Biochemist: The surface our nanobody covers is a mostly helical patch on an RNA-binding protein from Ignavibacteria, with a mix of hydrophobic and charged side chains.

The target, possibly one domain of the protein, is: MHNKFVSIKEALNTNPELSNIRNIVKQSEVVEKFFSVFPEMEKVVTPVRVNKKVLMLKVESSVLRSELKFNESLMVETINKFFNEERVRSVRFAS

The starting nanobody is: EVQLVESGGGVVQPGGSLRLSCAASGFTFSTHVLYWYRQAAGIERELIARISVFNIPSYVDSVKGRFTISRDNSENTMYLQMNSLRAEDTGLYYCAAKEQYRAPNSPPDYWGQGTLVTVSS

Here is the predicted structure of the unmutated complex.
Amino acid sequence: MHNKFVSIKEALNTNPELSNIRNIVKQSEVVEKFFSVFPEMEKVVTPVRVNKKVLMLKVESSVLRSELKFNESLMVETINKFFNEERVRSVRFAS
Amino acid sequence: EVQLVESGGGVVQPGGSLRLSCAASGFTFSTHVLYWYRQAAGIERELIARISVFNIPSYVDSVKGRFTISRDNSENTMYLQMNSLRAEDTGLYYCAAKEQYRAPNSPPDYWGQGTLVTVSS
Repeated sequence: MHNKFVSIKEALNTNPELSNIRNIVKQSEVVEKFFSVFPEMEKVVTPVRVNKKVLMLKVESSVLRSELKFNESLMVETINKFFNEERVRSVRFAS
Repeated sequence: EVQLVESGGGVVQPGGSLRLSCAASGFTFSTHVLYWYRQAAGIERELIARISVFNIPSYVDSVKGRFTISRDNSENTMYLQMNSLRAEDTGLYYCAAKEQYRAPNSPPDYWGQGTLVTVSS
């Protein structure tokens, strides 16, 4: 006879039955907000997905791909500080 | 102590070229986004160019094709090559810096004192 209202945010964070939905939302959030984190990449990088904390990027320029690979840890740090949480552990490149 | 010191400003005729430099010290240059702002008399300071730690430049429309931002992390120096200068490019030019991981819309952490560019005949 607990008549307290639980917010949607609180339920998502604390209810183990919603763990899969919570992870899906967090993964899609990284892709959705990617250009909020890196506005300079909007026309040269395509974020594809996050799976098991691995962010997949499509980068057609091989020079840019090499630059991003050499700076992977800074990219990961930048993303995780934006969300204040470990959302990405590494970056992989398609195409 | 953090310092950003602009240089290279001066008087130039319309259509001319000028190269600005920004020498940095007191912070880790390679982890900062770098910016050029300009301020004309009676106008708010405006962003004109930025360059990320990934060496990706971006520009406002009014300077695209005329200005080129670059960085040299080994010399802790950023540059602005300004070509095809116009009277409306006259103003005080500031360099600025911010850690790459900070929100894109947050203001820069560090600012220089400015270097004056005057485009007049």

Structural biologist: All structures and binding outcomes here are computed, not measured. Numbering is sequential along each chain and follows no antibody scheme. Each step makes substitutions in the template, meaning the best design so far, and is compared with it.

Biochemist: In the binder's CDR2, S52 rests against target E40. Would S52R be preferred over the template?

Structural biologist: No, neither is predicted to bind better, so serine stays. Arginine still meets E40, but the pose shifts. Binder T28 hydrogen-bonds to target K81, and binder T31 reaches E77 and K81. Meanwhile binder R50 loses its salt bridge to E40, and binder I56 leaves target M41 and L64. The gains and losses may cancel.

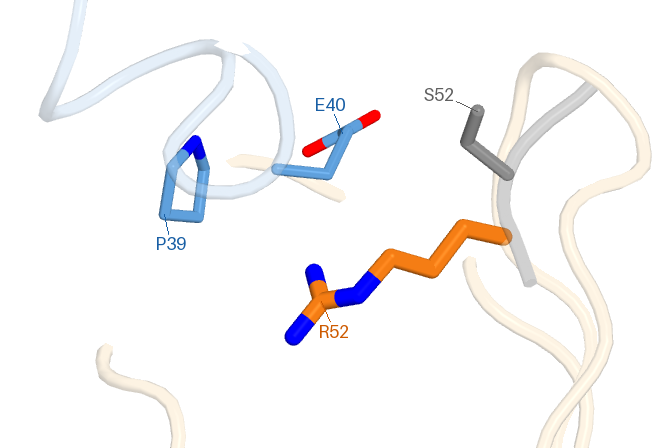
S52R near target P39 and E40, with the old side chain gray, the new one orange and target residues blue. Throughout, dashed lines are the polar contacts of just the one model drawn; the text follows the consensus of the predictions, so the two can differ.

Biochemist: Binder F54 sits among target F38, M41, L68, N71 and M75, while Y101 in CDR3 touches target T78 and K81. Would F54Y/Y101Q bind any differently?

Structural biologist: Yes, more weakly in the prediction, with no reliable pose. A hydroxyl may be unwelcome in that largely hydrophobic pocket, though neither substitution is isolated.

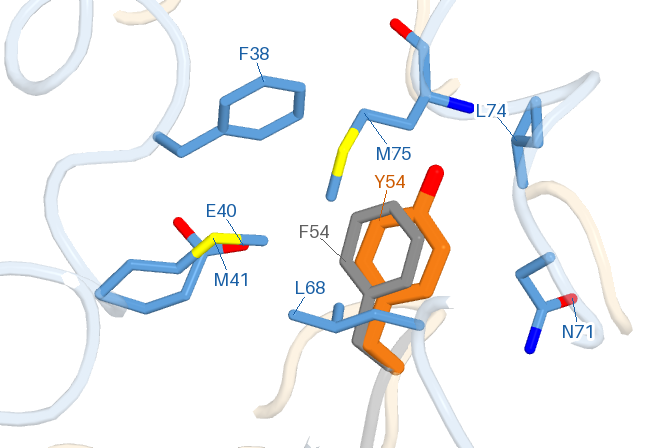
F54Y laid onto the template's pose, among target F38, M41, L68, N71 and M75.

Biochemist: In CDR2, R50 forms that salt bridge with target E40, and I56 contacts target E40, M41 and L64. Does R50E/I56V lose affinity?

Structural biologist: Yes, predicted affinity is lost. The pose is uncertain, but glutamate could repel E40, and the shorter valine could fill less space.

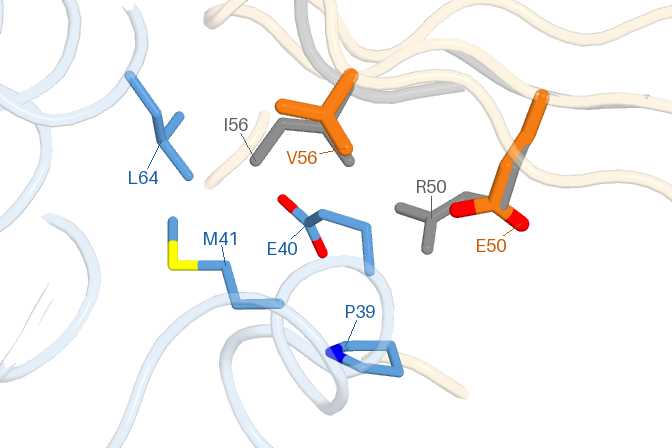
R50E/I56V laid onto the template's pose, near target P39, E40, M41 and L64.

Biochemist: Also in CDR2, V53 leans on target L74, while P57 has no steady contact. Would V53R/P57K be preferred?

Structural biologist: No, the template is predicted to bind better. The variant cannot be placed reliably. Arginine may suit the leucine poorly, or losing proline may loosen the loop.

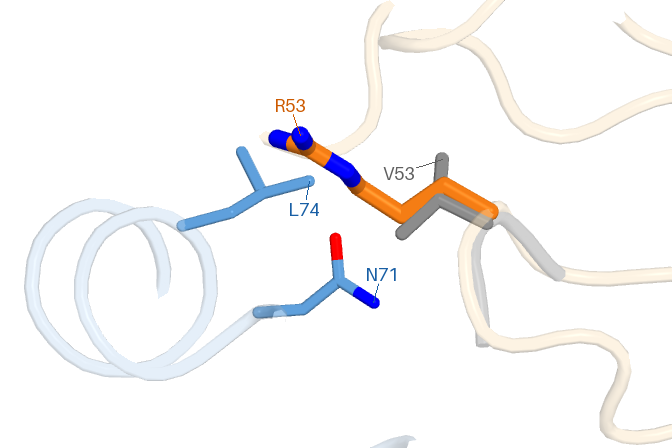
V53R laid onto the template's pose, beside target N71 and L74.

Biochemist: Would Y101N, replacing the binder's ring against target T78 and K81, change binding?

Structural biologist: No, predicted binding is essentially the same, and the template stands. The ring seems dispensable, although it is unclear where asparagine sits.

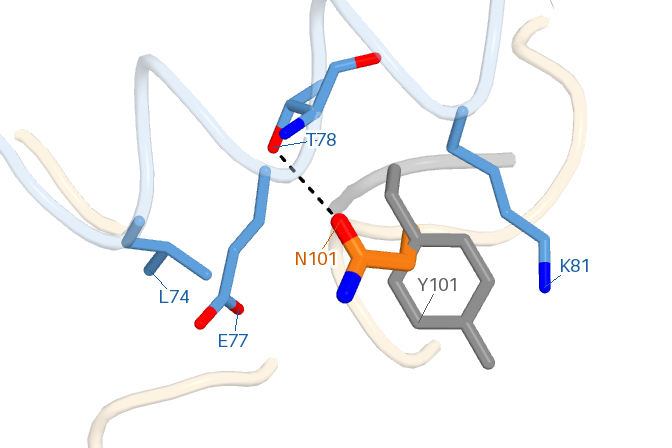
Y101N near target L74, E77, T78 and K81.

Biochemist: Back at binder R50, the salt-bridge partner of target E40, does R50S lose affinity?

Structural biologist: No, it gains a great deal of predicted affinity and becomes the template. Serine makes no steady target contact, so the contacts don't explain this. Perhaps arginine's bulk, or the cost of stripping water from its charge, outweighs the salt bridge.

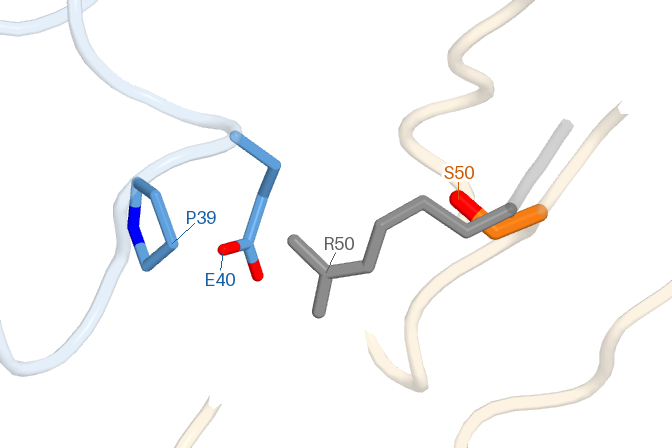
R50S near target P39 and E40.

Biochemist: S58 in CDR2 has no consistent partner on the target. Would S58E be preferred?

Structural biologist: No, the prediction favors neither, so serine remains. Glutamate reaches target E40, but contact between like charges probably offers little.

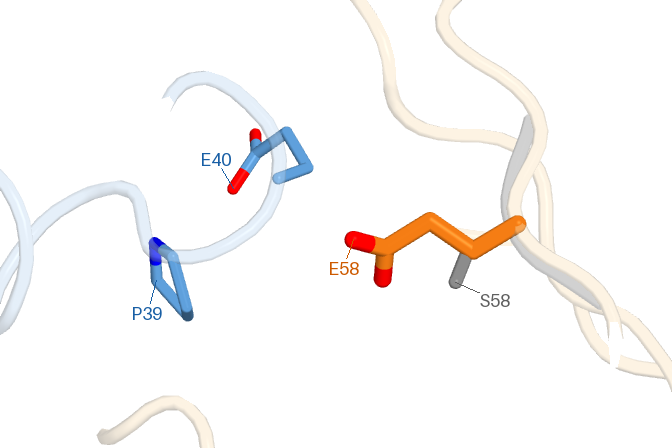
S58E near target P39 and E40.

Biochemist: Would V53K, at the binder's contact with target L74, alter binding?

Structural biologist: Yes, predicted binding is far weaker, and no dependable pose emerges. This time position 53 changes alone, suggesting that a compact hydrophobic group suits the leucine much better than a long, charged one.

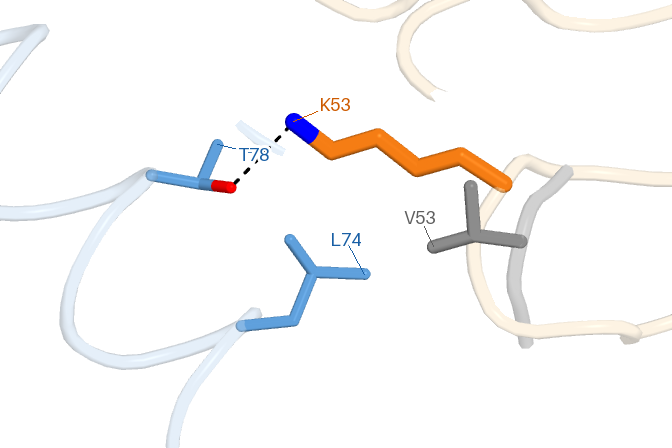
V53K beside target L74 and T78.

Biochemist: Binder F54 occupies the pocket around target F38, M41 and M75. Does F54I lose affinity?

Structural biologist: Yes, the predicted loss is large, and the placement is uncertain. Isoleucine is also hydrophobic, so the pocket probably needs the reach and flat shape of the ring.

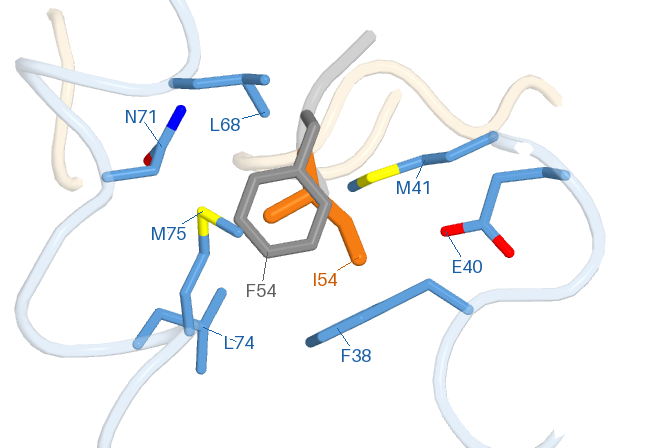
F54I among target F38, M41, L68, N71 and M75.

Biochemist: In this template's CDR3, E99 has no steady contact and Y101 lies against target K81. Would E99P/Y101T be preferred?

Structural biologist: Yes, it is predicted to bind far better, and both substitutions join R50S in the template. Threonine settles against target E77 and T78, while proline has no steady partner. A small branched residue may fit the helix better, and proline may stiffen the loop, but the credit cannot be divided.

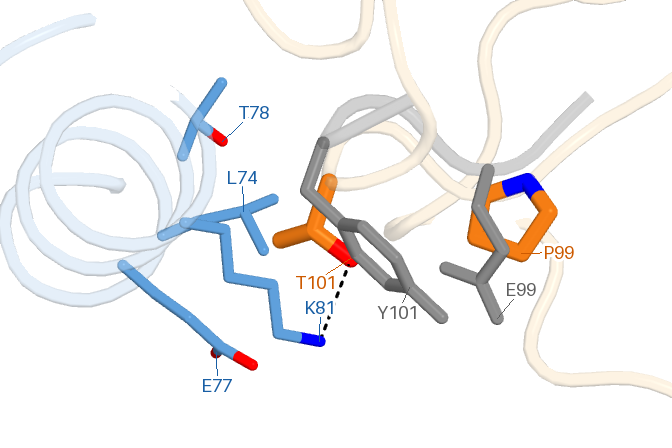
E99P/Y101T with target L74, E77, T78 and K81.

Biochemist: Binder T101 now meets target E77 and T78. Would T101S bind any differently?

Structural biologist: Yes, more weakly, by prediction. Serine gives up those contacts and only grazes target K81, suggesting that threonine's methyl group helps it sit against the helix.

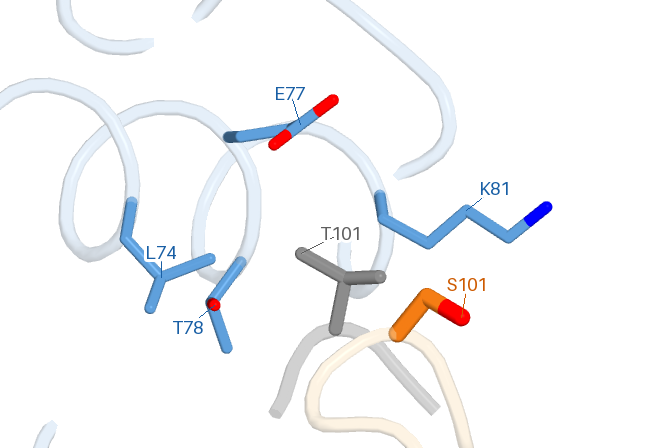
T101S beside target E77, T78 and K81.

Biochemist: Binder S52 touches target E40, and binder I56 touches E40, M41 and L64. Does S52Y/I56W lose affinity?

Structural biologist: Yes, computed affinity falls sharply. There is no trustworthy pose, but either large ring could crowd CDR2 away from the target.

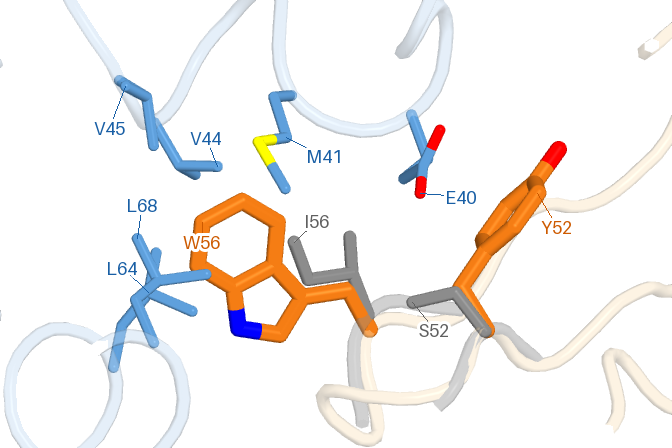
S52Y/I56W laid onto the template's pose, near target E40, M41, V44 and L64.

Biochemist: Binder S58 just brushes target E40 in this template. Would S58G be preferred?

Structural biologist: No, they are predicted to bind about equally, and the template is kept. Glycine has no steady contact, which, together with S58E, suggests this side chain contributes little.

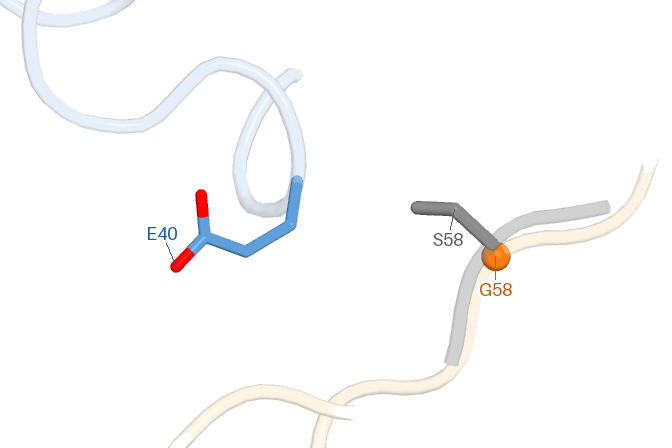
S58G near target E40.

Biochemist: V53 in CDR2 and Q100 in CDR3 both rest on target L74. Would V53E/Q100V change binding?

Structural biologist: Yes, modelled binding is far weaker, with the pose unresolved. Charge at 53 is a plausible cause, as with lysine and arginine, but Q100V may contribute.

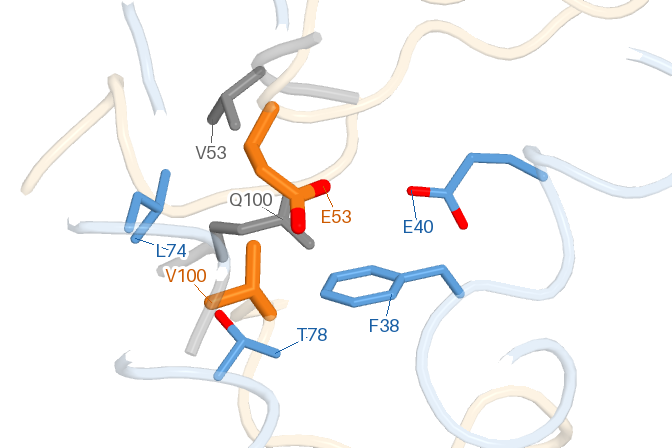
V53E/Q100V with target F38, E40, L74 and T78.

Biochemist: At the binder's contact with target E77 and T78, does T101P lose affinity?

Structural biologist: Yes, much of the predicted affinity is lost. Yet proline touches E77, T78 and K81, and binder Q100 gains a hydrogen bond to T78. Elsewhere, binder T31 loses target L74 and binder P104 loses target V37. Proline may bend CDR3 at the expense of the wider fit.

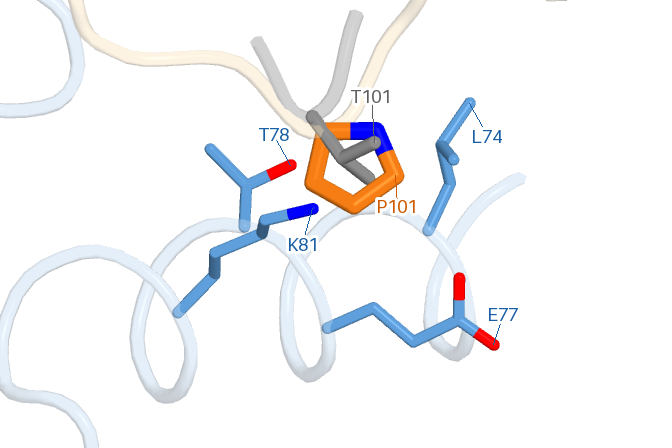
T101P beside target L74, E77, T78 and K81.

Biochemist: In CDR2, N55 skims target E67, and I56 lies against target E40, M41 and L64. Would N55E/I56T be preferred?

Structural biologist: No, the template is expected to bind far better. Without a reliable pose, I can only infer that glutamate repels E67, that threonine weakens the hydrophobic contact, or both.

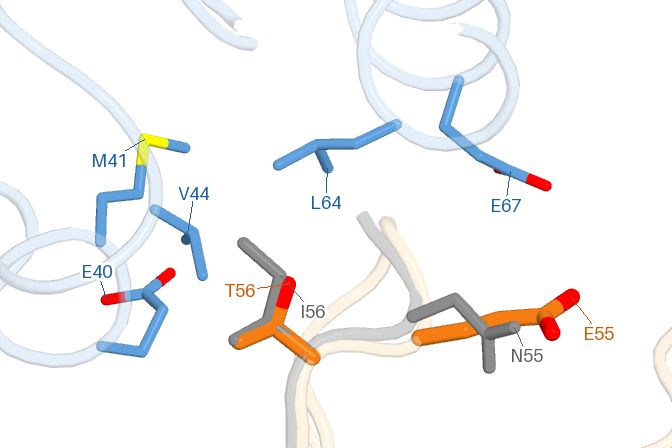
N55E/I56T laid onto the template's pose, near target E40, M41, L64 and E67.

Biochemist: F29 in CDR1 has no steady target contact, while binder T101 sits on target E77 and T78. Would F29I/T101S bind any differently?

Structural biologist: Yes, far more weakly in the prediction. Isoleucine has no steady contact either, and serine moves onto target K81. The drop exceeds that of T101S alone, so F29 may support the binder's loop structure from within.

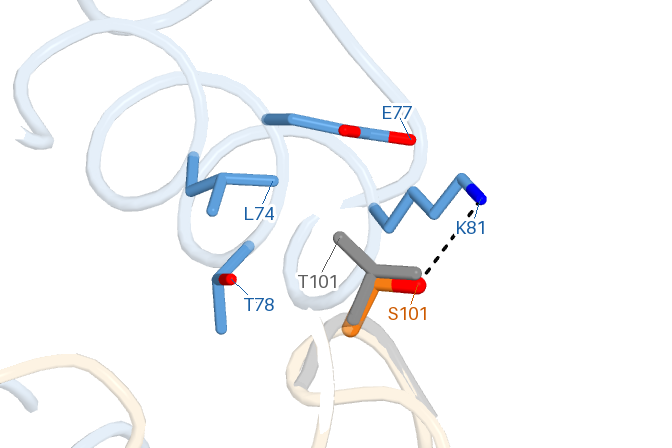
T101S from the F29I/T101S variant, near target E77, T78 and K81.

Biochemist: Which design comes out best overall?

Structural biologist: The one carrying R50S/E99P/Y101T. It is predicted to bind far better than the start, with moderate confidence in the modelled interface.

Its sequence is: EVQLVESGGGVVQPGGSLRLSCAASGFTFSTHVLYWYRQAAGIERELIASISVFNIPSYVDSVKGRFTISRDNSENTMYLQMNSLRAEDTGLYYCAAKPQTRAPNSPPDYWGQGTLVTVSS

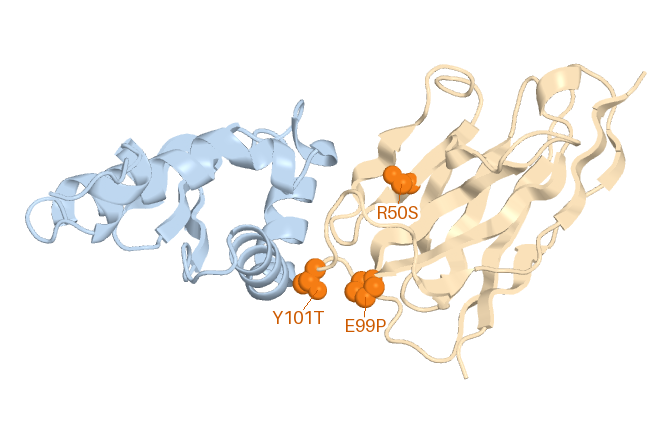
The whole final complex, with the target pale blue, the binder pale orange and side chains that differ from the start as orange spheres.

Biochemist: So what does this target want from a binder?

Structural biologist: The predictions favor a hydrophobic center in CDR2. That means phenylalanine at 54 in the pocket of target F38, M41, L68, N71 and M75, and a compact, uncharged valine at 53 against target L74. Isoleucine at 56 probably suits target M41 and L64, though it is never changed alone. Around these, binder T31 and Q100 also meet L74, binder S52 meets target E40, and binder P104 covers target V37 and P39.

They also favor serine over arginine at binder position 50, despite the lost salt bridge, and threonine at 101 against target E77 and T78, together with proline at 99. Binder position 58 appears tolerant. In the binder, they argue against charge at 53, isoleucine at 54, and serine or proline at 101. Less certainly, because the evidence comes from paired substitutions, they disfavor large rings at 52 and 56, an acid at 55 with a polar residue at 56, and replacing F29.